# Mutating an antibody Fv against a retrotransposon gag domain

The target is a retrotransposon gag domain-containing protein from Rossellomorea marisflavi.

Target sequence: MRTIKGAALIGEFNILLREMRQKLNEANIDEYVRKFERLYKRLGKFNRKNKDARFKAGFVKAEEGTGRVIDFLKGPGDPAVYKEALEMLKKAVELMPGDKT

Starting Fv (heavy chain H: and light chain L:, each numbered sequentially; unprefixed residues are the target's): VH: EVQLQESGPSLVKPSQTLSLTCSVTGDSIEYLIWSWIRKFPGNKLEYMGYIYNEENKGYHPSLKSRISITRDTSKNQYYLQLNSVTTEDTATYYCASEFFGVWGAGTTVTVSS VL: DIVLTQSPATLSVTPGDSVSLSCRASQSISNKLHWYQQKSHESPRLLIKYATQSLSGIPSRFSGSGSGTDFTLSINSVETEDFGMYFCQQAYTMPLTFGGGTKLEIK

Folding the sequences together gives this model.
Amino acid sequence: MRTIKGAALIGEFNILLREMRQKLNEANIDEYVRKFERLYKRLGKFNRKNKDARFKAGFVKAEEGTGRVIDFLKGPGDPAVYKEALEMLKKAVELMPGDKT
Amino acid sequence: EVQLQESGPSLVKPSQTLSLTCSVTGDSIEYLIWSWIRKFPGNKLEYMGYIYNEENKGYHPSLKSRISITRDTSKNQYYLQLNSVTTEDTATYYCASEFFGVWGAGTTVTVSS
Amino acid sequence: DIVLTQSPATLSVTPGDSVSLSCRASQSISNKLHWYQQKSHESPRLLIKYATQSLSGIPSRFSGSGSGTDFTLSINSVETEDFGMYFCQQAYTMPLTFGGGTKLEIK
Repeated sequence: MRTIKGAALIGEFNILLREMRQKLNEANIDEYVRKFERLYKRLGKFNRKNKDARFKAGFVKAEEGTGRVIDFLKGPGDPAVYKEALEMLKKAVELMPGDKT
Repeated sequence: EVQLQESGPSLVKPSQTLSLTCSVTGDSIEYLIWSWIRKFPGNKLEYMGYIYNEENKGYHPSLKSRISITRDTSKNQYYLQLNSVTTEDTATYYCASEFFGVWGAGTTVTVSS
Repeated sequence: DIVLTQSPATLSVTPGDSVSLSCRASQSISNKLHWYQQKSHESPRLLIKYATQSLSGIPSRFSGSGSGTDFTLSINSVETEDFGMYFCQQAYTMPLTFGGGTKLEIK
């Protein structure tokens, strides 16, 4: 089902962000840019095809948050951008109906 | 705007521990990578290490046995501890955000008897 | 460790001159080189990241070029506030390393 795939992609965002917290350093930034870019592309493809309005807000917010992480990693490293990305992940999870409770 | 300021002793005796504090204002340290860098007499820069969080720290291999970097998010501060110092540790010490290009003003530490 | 060799060590110029500062790496570092400026009694300032990417607020007279082992910071029409030290730094592998610096001074 498409909603199961969307929830899995939000789960991947959360897992990748935790991995980044554990392993990111100045020498591996481009590795994480590539990982988040792949996830961003998959979220974008999923969101263009998603027909379920109940989950759309959550999936769109996850795509936006993934894009903001990429902006942070590729840009000047603005802490406000990173904070926005974290808030977007939190919002994406909040907007998902389901068993995350 | 993010600002960093180093504080600590300007003189430390050989064999003692150098302890420095970086105070960060304008943003939280909780989610960002923070570094210590030192500049020796003669303008040589050395990257000493970083802290991202308690599970993700990295140290220069030549310092690994005597360096510790920690943080206190409630005070918005992070710290350098360098054990068993010698006169070769005399330098200006900077705290810096690796990704943000913001450096503290620097604090000069002399290691002398 | 990756050694970064900056040349010249000192560059004496008159305001209005255009200059190029060299940084050479002991092995290929792709585009993972950053440039910093440090004026007297100031902290370092990041100018260029990833060899060519200027930071917001950096004057357009500063530009970076190169990849692999040879990198250049160019300053088109030096201004009086540009005098000071310039450092390159690699972010290809740990430990991160800096070049020895180039001092840009008034003739």

All structures and binding outcomes here are computed predictions, not measurements.

## Step 1: L:Met94Val

The predicted consequence of L:Met94Val is weaker binding. The methionine in CDR-L3 rests against Asn25 and Ala27, and with valine the model cannot place the antibody reliably. A short, branched side chain may lack the reach for this target loop.

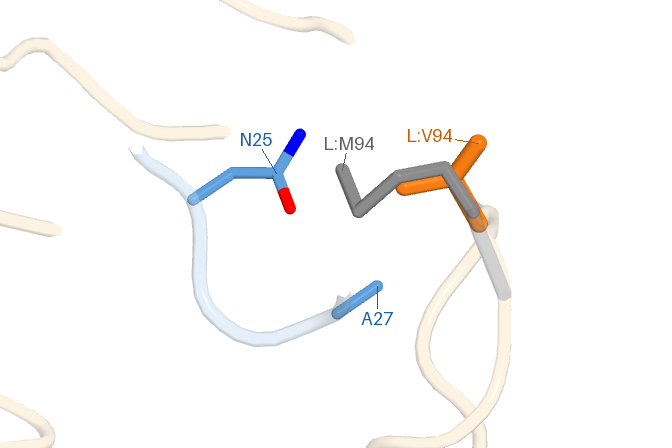
L:Met94Val beside Asn25 and Ala27, with the old side chain gray, the new one orange and target residues blue. In every panel, a dashed line is a polar contact in that particular model; the text goes by what most predictions agree on, which may be fewer bonds.

## Step 2: H:Glu30Asp

With H:Glu30Asp, predicted binding is about unchanged. The CDR-H1 glutamate only grazes Arg21, whereas aspartate forms a salt bridge and a backbone hydrogen bond with it. The new contacts bring no clear benefit, so the parent sequence stays.

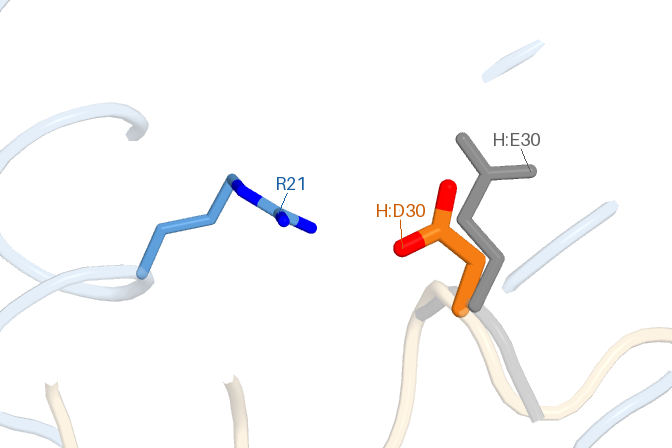
H:Glu30Asp near Arg21.

## Step 3: H:Asp27Met, H:Ile33Tyr, H:Tyr52Ser, L:Gln53Glu

After these four mutations, the binder is predicted to hold the target far more tightly, and this becomes the parent sequence.

In CDR-H1, H:Tyr33 keeps isoleucine's contacts with Leu24 and Asn25 and also reaches Glu26, adding a hydrogen bond. Tyrosine offers both a broad ring and a polar tip. H:Met27 stays against Pro79 but gives up a salt bridge to Lys83, H:Ser52 loses the old tyrosine's hydrogen bond to Tyr82, and L:Glu53 makes no lasting contact. Meanwhile, H:Phe99 in CDR-H3 gains Phe72, Leu73 and Gly77. H:Tyr33 is a plausible contributor, though no mutation is isolated.

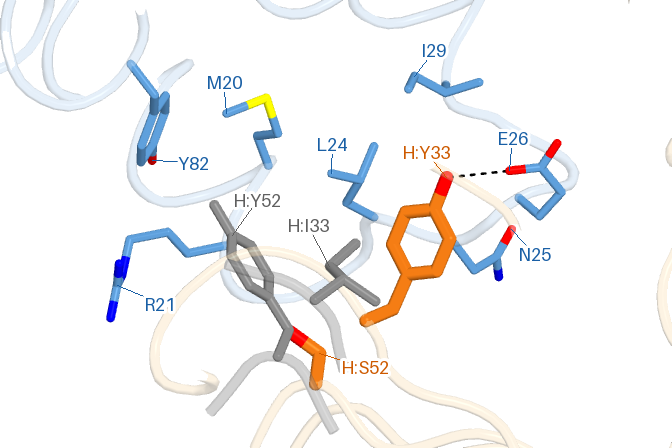
H:Ile33Tyr and H:Tyr52Ser with Arg21, Leu24, Asn25, Glu26 and Tyr82.

## Step 4: H:Gly101Met

The H:Gly101Met mutant looks like a big step backward in predicted binding. The CDR-H3 glycine has no stable target contact. Methionine meets Pro76, Gly77 and Asp78, but L:Met94 loses Asn25. The loop may need glycine's flexibility or small size more than it needs extra contacts.

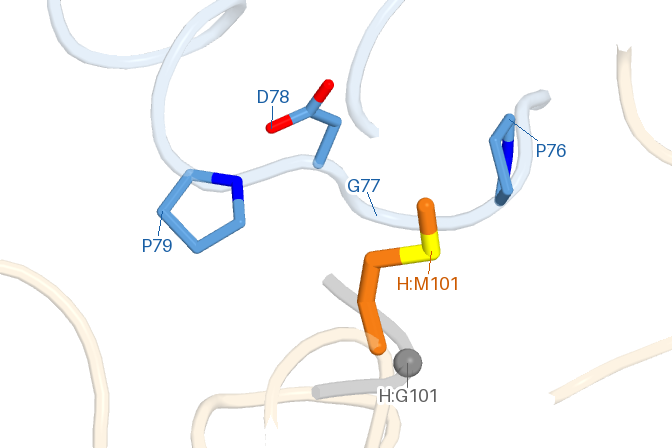
H:Gly101Met near Pro76, Gly77 and Asp78, with the old binder laid onto the new pose.

## Step 5: H:Leu32Arg, H:Tyr33Asp, H:Tyr50Gly, H:Asn53Gly

With these mutations, predicted affinity falls sharply. No dependable pose emerges. In the parent sequence, H:Leu32 touches Phe72, H:Tyr33 bonds to Glu26, H:Tyr50 to Asn25, and H:Asn53 to the Arg21 backbone. Charges probably suit neither the greasy Phe72 nor, in aspartate's case, the acidic Glu26, and glycines have no side chains to bond with.

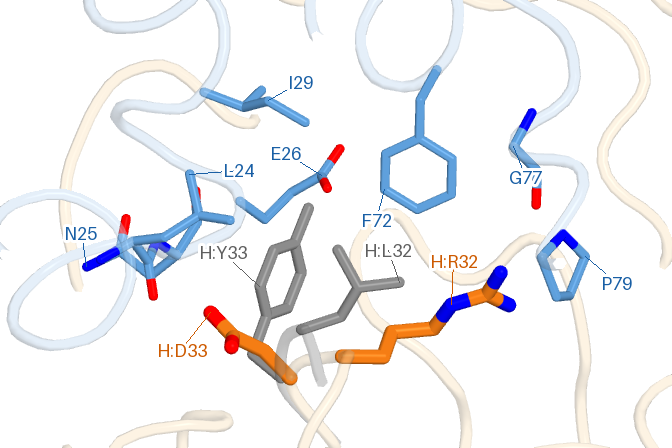
H:Leu32Arg and H:Tyr33Asp near Leu24, Glu26 and Phe72, with the variant laid onto the earlier design's pose.

## Step 6: L:Leu96Val

The predicted consequence of L:Leu96Val is stronger binding, and it is carried forward. Both side chains at this CDR-L3 position touch Glu26, so the differences lie elsewhere. H:Tyr33 gains a hydrogen bond to the Glu26 backbone, the H:Phe99 backbone bonds to Glu26, and L:Lys49 bonds to the Leu73 backbone. H:Met27 loses Pro79 and H:Tyr31 loses Tyr82. Slightly less bulk may let Glu26 settle between the two chains.

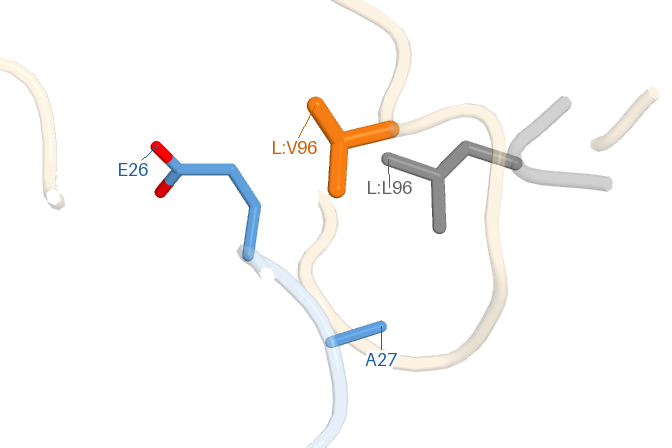
L:Leu96Val beside Glu26 and Ala27.

## Step 7: H:Glu30Asp, H:Gly58Tyr, H:Phe100Met

With this trio, predicted binding improves, giving a new parent sequence. The pose shifts. H:Asp30 forms a salt bridge with Arg21, and H:Met100 lies against Gly77 and Pro79, where phenylalanine touched Glu26. Position H:58 has no persistent contact before or after. H:Tyr31 gains Phe72 and a hydrogen bond to the Gly77 backbone.

H:Glu30Asp alone made little difference in step 2, so the gain may depend on its companions or on the changed background.

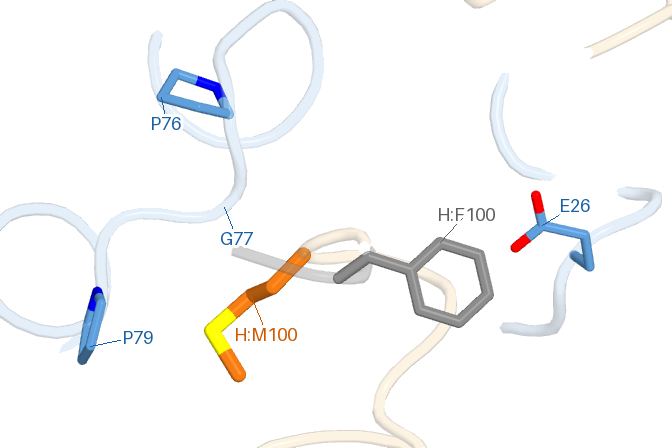
H:Phe100Met with Glu26, Gly77 and Pro79.

## Step 8: H:Asp30Trp, H:Tyr33Ile, H:Asn56Gln

After these mutations, the binder is expected to hold on far more loosely than the parent sequence. Tryptophan forfeits the Arg21 salt bridge, and isoleucine, with no hydroxyl, loses the Glu26 hydrogen bonds and only skims Leu24 and Asn25. H:Gln56 touches Gln22 as asparagine did. H:Tyr31 also loses its hold on Phe72 and Gly77, suggesting a wider disturbance of CDR-H1.

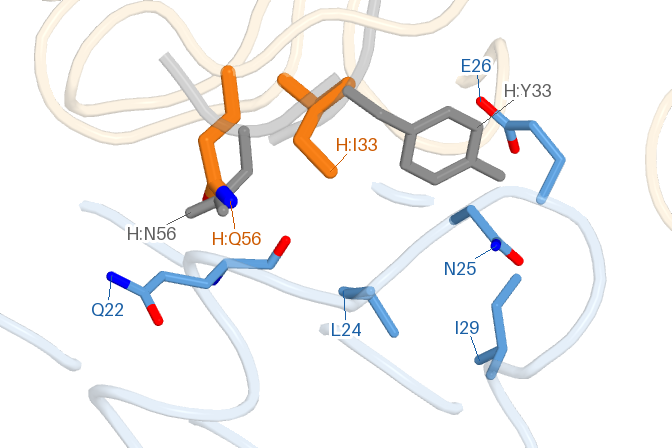
H:Tyr33Ile and H:Asn56Gln with Gln22, Leu24, Asn25 and Glu26.

## Step 9: H:Tyr31Gln, H:Tyr33Asp, H:Asn53Leu, H:Glu54Asp

This mutant looks like a major setback for predicted binding. H:Gln31 touches Leu86 in place of Phe72, Gly77 and Tyr82, while H:Asp33 merely brushes Leu24. In CDR-H2, H:Leu53 keeps contact with Arg21, but the shorter H:Asp54 hardly reaches Gln22. The pose moves and the Arg21 salt bridge breaks. Removing both aromatic rings is a likely cause.

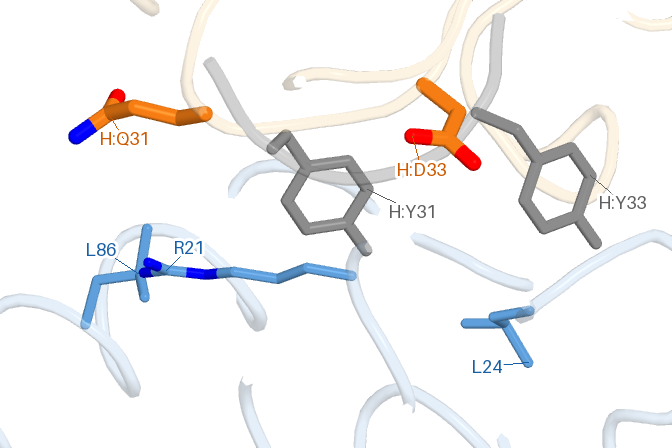
H:Tyr31Gln and H:Tyr33Asp near Arg21, Leu24 and Leu86, with the old binder laid onto the new pose.

## Step 10: H:Leu32Tyr, H:Tyr33Ala, L:Met94Phe, L:Val96Ala

For this set, predicted affinity is much worse. H:Tyr32 keeps Phe72 and Tyr82 and adds Pro79, but drops leucine's contacts with Arg21 and Leu24. H:Ala33 has no lasting contact, L:Phe94 keeps Asn25 but loses Ala27, and L:Ala96 scarcely meets Glu26. The pose shifts, perhaps because so little now holds the Leu24–Ala27 loop.

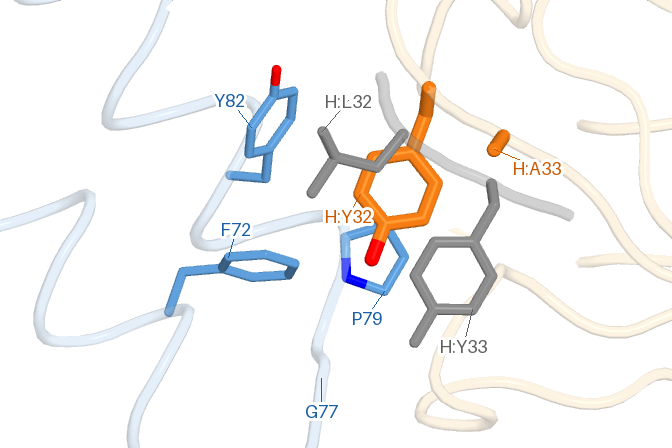
H:Leu32Tyr and H:Tyr33Ala near Phe72, Pro79 and Tyr82, with the old binder laid onto the new pose.

## Step 11: H:Tyr33Leu, H:Ser52Leu, H:Asn56Ser, L:Met94Val

The predicted consequence of these mutations is greatly weakened binding. The model finds no trustworthy pose. Leucine side chains cannot replace the hydrogen bonds from H:Tyr33 to Glu26 or from H:Ser52 to the Gln22 backbone, and serine shortens the H:56 side chain that touches Gln22. L:Met94Val was already unfavorable alone in step 1.

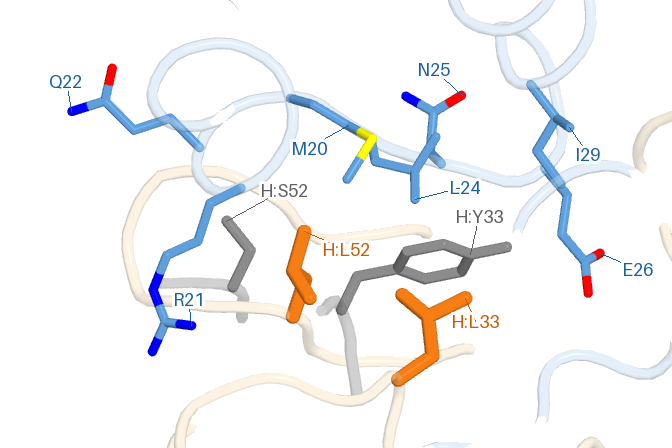
H:Tyr33Leu and H:Ser52Leu with Gln22, Leu24, Asn25 and Glu26.

## Step 12: H:Tyr33Arg, H:Phe99Leu, L:Tyr92Ala

With these three, predicted binding deteriorates badly. Again the placement is uncertain. In the parent sequence, H:Phe99 covers Leu24, Ile29, Phe72, Leu73 and Gly77, a hydrophobic patch that leucine may be too small to fill. Arginine could in principle pair with Glu26, but it does not rescue this combination. L:Tyr92 has only a glancing contact with Ala27 to lose.

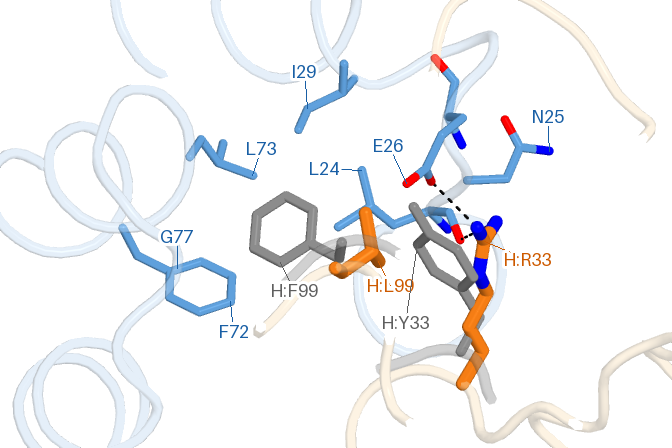
H:Phe99Leu and H:Tyr33Arg with Leu24, Glu26, Ile29, Phe72 and Leu73.

## Step 13: H:Tyr33Lys, H:Glu54Leu, L:Lys49Ser, L:Val96Tyr

After these mutations, the binder's predicted grip is looser than the parent sequence's. In a shifted pose, H:Lys33 bonds to the Leu24 backbone and makes no salt bridge with Glu26. In the framework, L:Ser49 loses lysine's hydrogen bond to the Gly75 backbone, probably for lack of length. H:Leu54 and L:Tyr96 retain contact with Gln22 and Glu26, respectively.

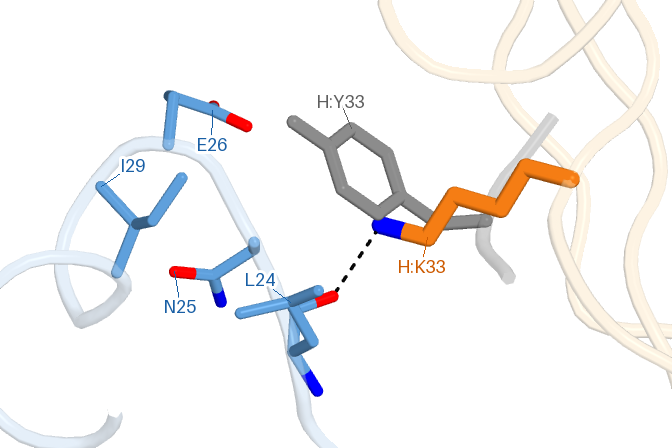
H:Tyr33Lys with Leu24, Asn25, Glu26 and Ile29.

## Step 14: H:Tyr31Trp, H:Tyr50Met, L:Val96Thr

This mutant looks like a step backward in the predictions. H:Trp31 keeps Phe72 and Tyr82 and spreads onto Met20 and Arg21, but loses the hydrogen bonds to Gly77 and Tyr82. H:Met50 gives up tyrosine's hydrogen bond to Asn25, while L:Thr96 still touches Glu26. The larger ring apparently does not make up for the lost polar contacts.

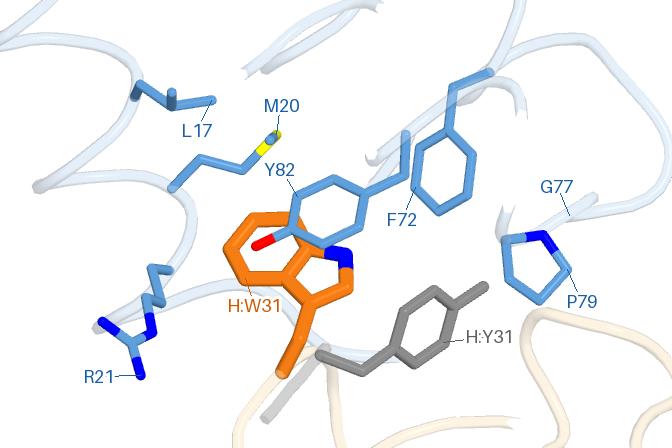
H:Tyr31Trp with Met20, Arg21, Phe72, Gly77 and Tyr82.

## Step 15: H:Glu54Thr

With H:Glu54Thr, predicted affinity worsens greatly. Threonine touches Gln22 as glutamate did, but the hydrogen bonds from H:Ser52 to the Gln22 backbone and from the H:Tyr31 backbone to Tyr82 disappear. Glutamate's length and charge may together suit the area near Arg18 and Arg21, though the contacts do not fully explain so large a drop.

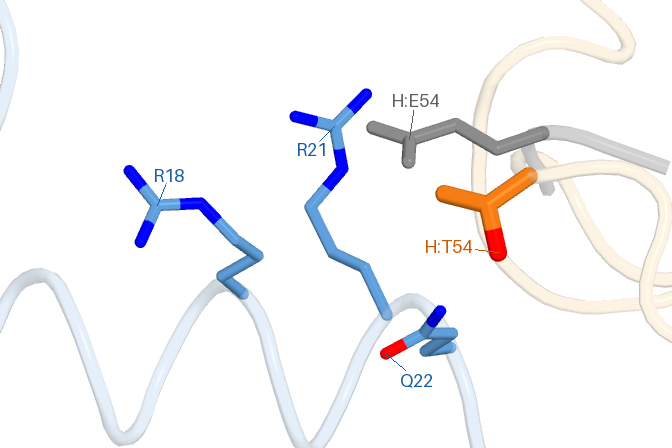
H:Glu54Thr near Arg18, Arg21 and Gln22.

## Step 16: H:Phe99His, L:His34Arg, L:Ala91Tyr

The predicted consequence of these mutations is much weaker binding. H:His99 keeps Ile29, Phe72 and Leu73 and bonds to the Phe72 backbone, but loses Leu24 and Gly77. L:Arg34 turns a hydrogen bond with Glu26 into a salt bridge, yet L:Tyr91 only grazes Glu26, against which alanine sat snugly, and H:Tyr33 loses its bond to that residue's backbone. The larger side chains may crowd Glu26.

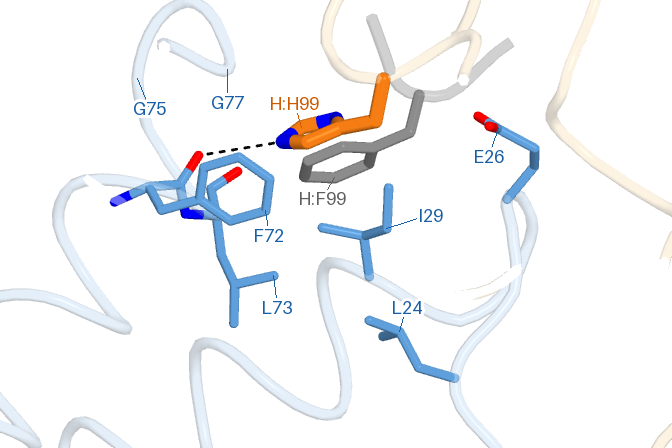
H:Phe99His with Leu24, Ile29, Phe72, Leu73 and Gly77.

## Step 17: H:Asp30Asn, H:Tyr33Thr, H:Phe99Leu, L:Ala91Ile

With this group, predicted binding deteriorates steeply. Uncharged H:Asn30 loses the Arg21 salt bridge, and H:Thr33 bonds to the Leu24 backbone instead of Glu26. H:Leu99 reaches only Leu24 and Ile29, consistent with leucine underfilling the patch. L:Ile91 keeps contact with Glu26.

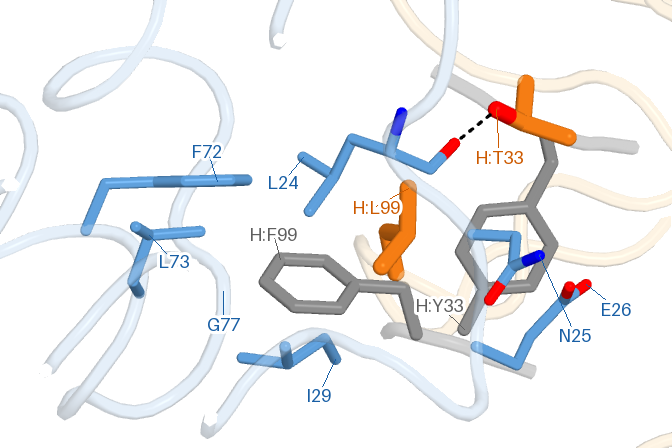
H:Phe99Leu and H:Tyr33Thr with Leu24, Glu26, Ile29, Phe72 and Leu73.

## The final design

The best design comes from step 7 and is predicted to bind far better than the start, with a confidently modelled interface. It carries H:Asp27Met, H:Glu30Asp, H:Ile33Tyr, H:Tyr52Ser, H:Gly58Tyr, H:Phe100Met, L:Gln53Glu and L:Leu96Val.

Final sequence: VH: EVQLQESGPSLVKPSQTLSLTCSVTGMSIDYLYWSWIRKFPGNKLEYMGYISNEENKYYHPSLKSRISITRDTSKNQYYLQLNSVTTEDTATYYCASEFMGVWGAGTTVTVSS VL: DIVLTQSPATLSVTPGDSVSLSCRASQSISNKLHWYQQKSHESPRLLIKYATESLSGIPSRFSGSGSGTDFTLSINSVETEDFGMYFCQQAYTMPVTFGGGTKLEIK

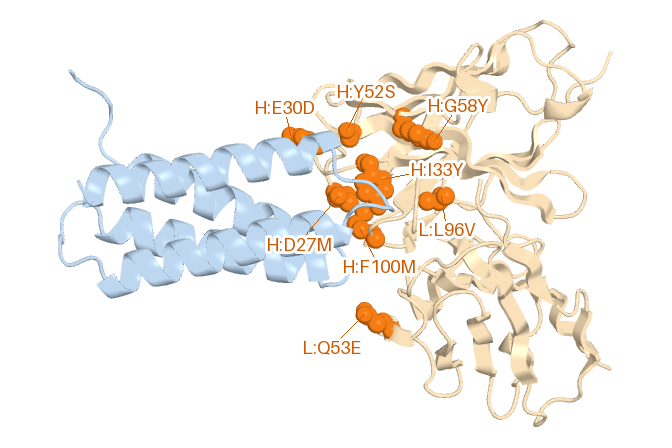
The final complex, with the target pale blue, the binder pale orange and side chains that differ from the start as orange spheres.

## What this target wants

Around the Leu24–Ala27 loop, the predictions favor tyrosines at H:33 and H:50 that both pack and form hydrogen bonds, a long methionine at L:94, and compact L:Val96 and L:Ala91 beside Glu26. Every variant replacing H:Tyr33 fares worse, although each carries other mutations too.

On the hydrophobic surface around Phe72, they favor H:Phe99, H:Leu32 and H:Tyr31, with H:Met27 and H:Met100 against Pro79. Near Arg21 and Gln22, they favor acidic H:Asp30 and H:Glu54 and a small, polar H:Ser52.

Single mutations give the clearest warnings in these predictions: avoid valine at L:94, threonine at H:54 and methionine in place of H:Gly101. The combinations also argue against shrinking the aromatic anchors, or trading them for charged residues in pursuit of Glu26.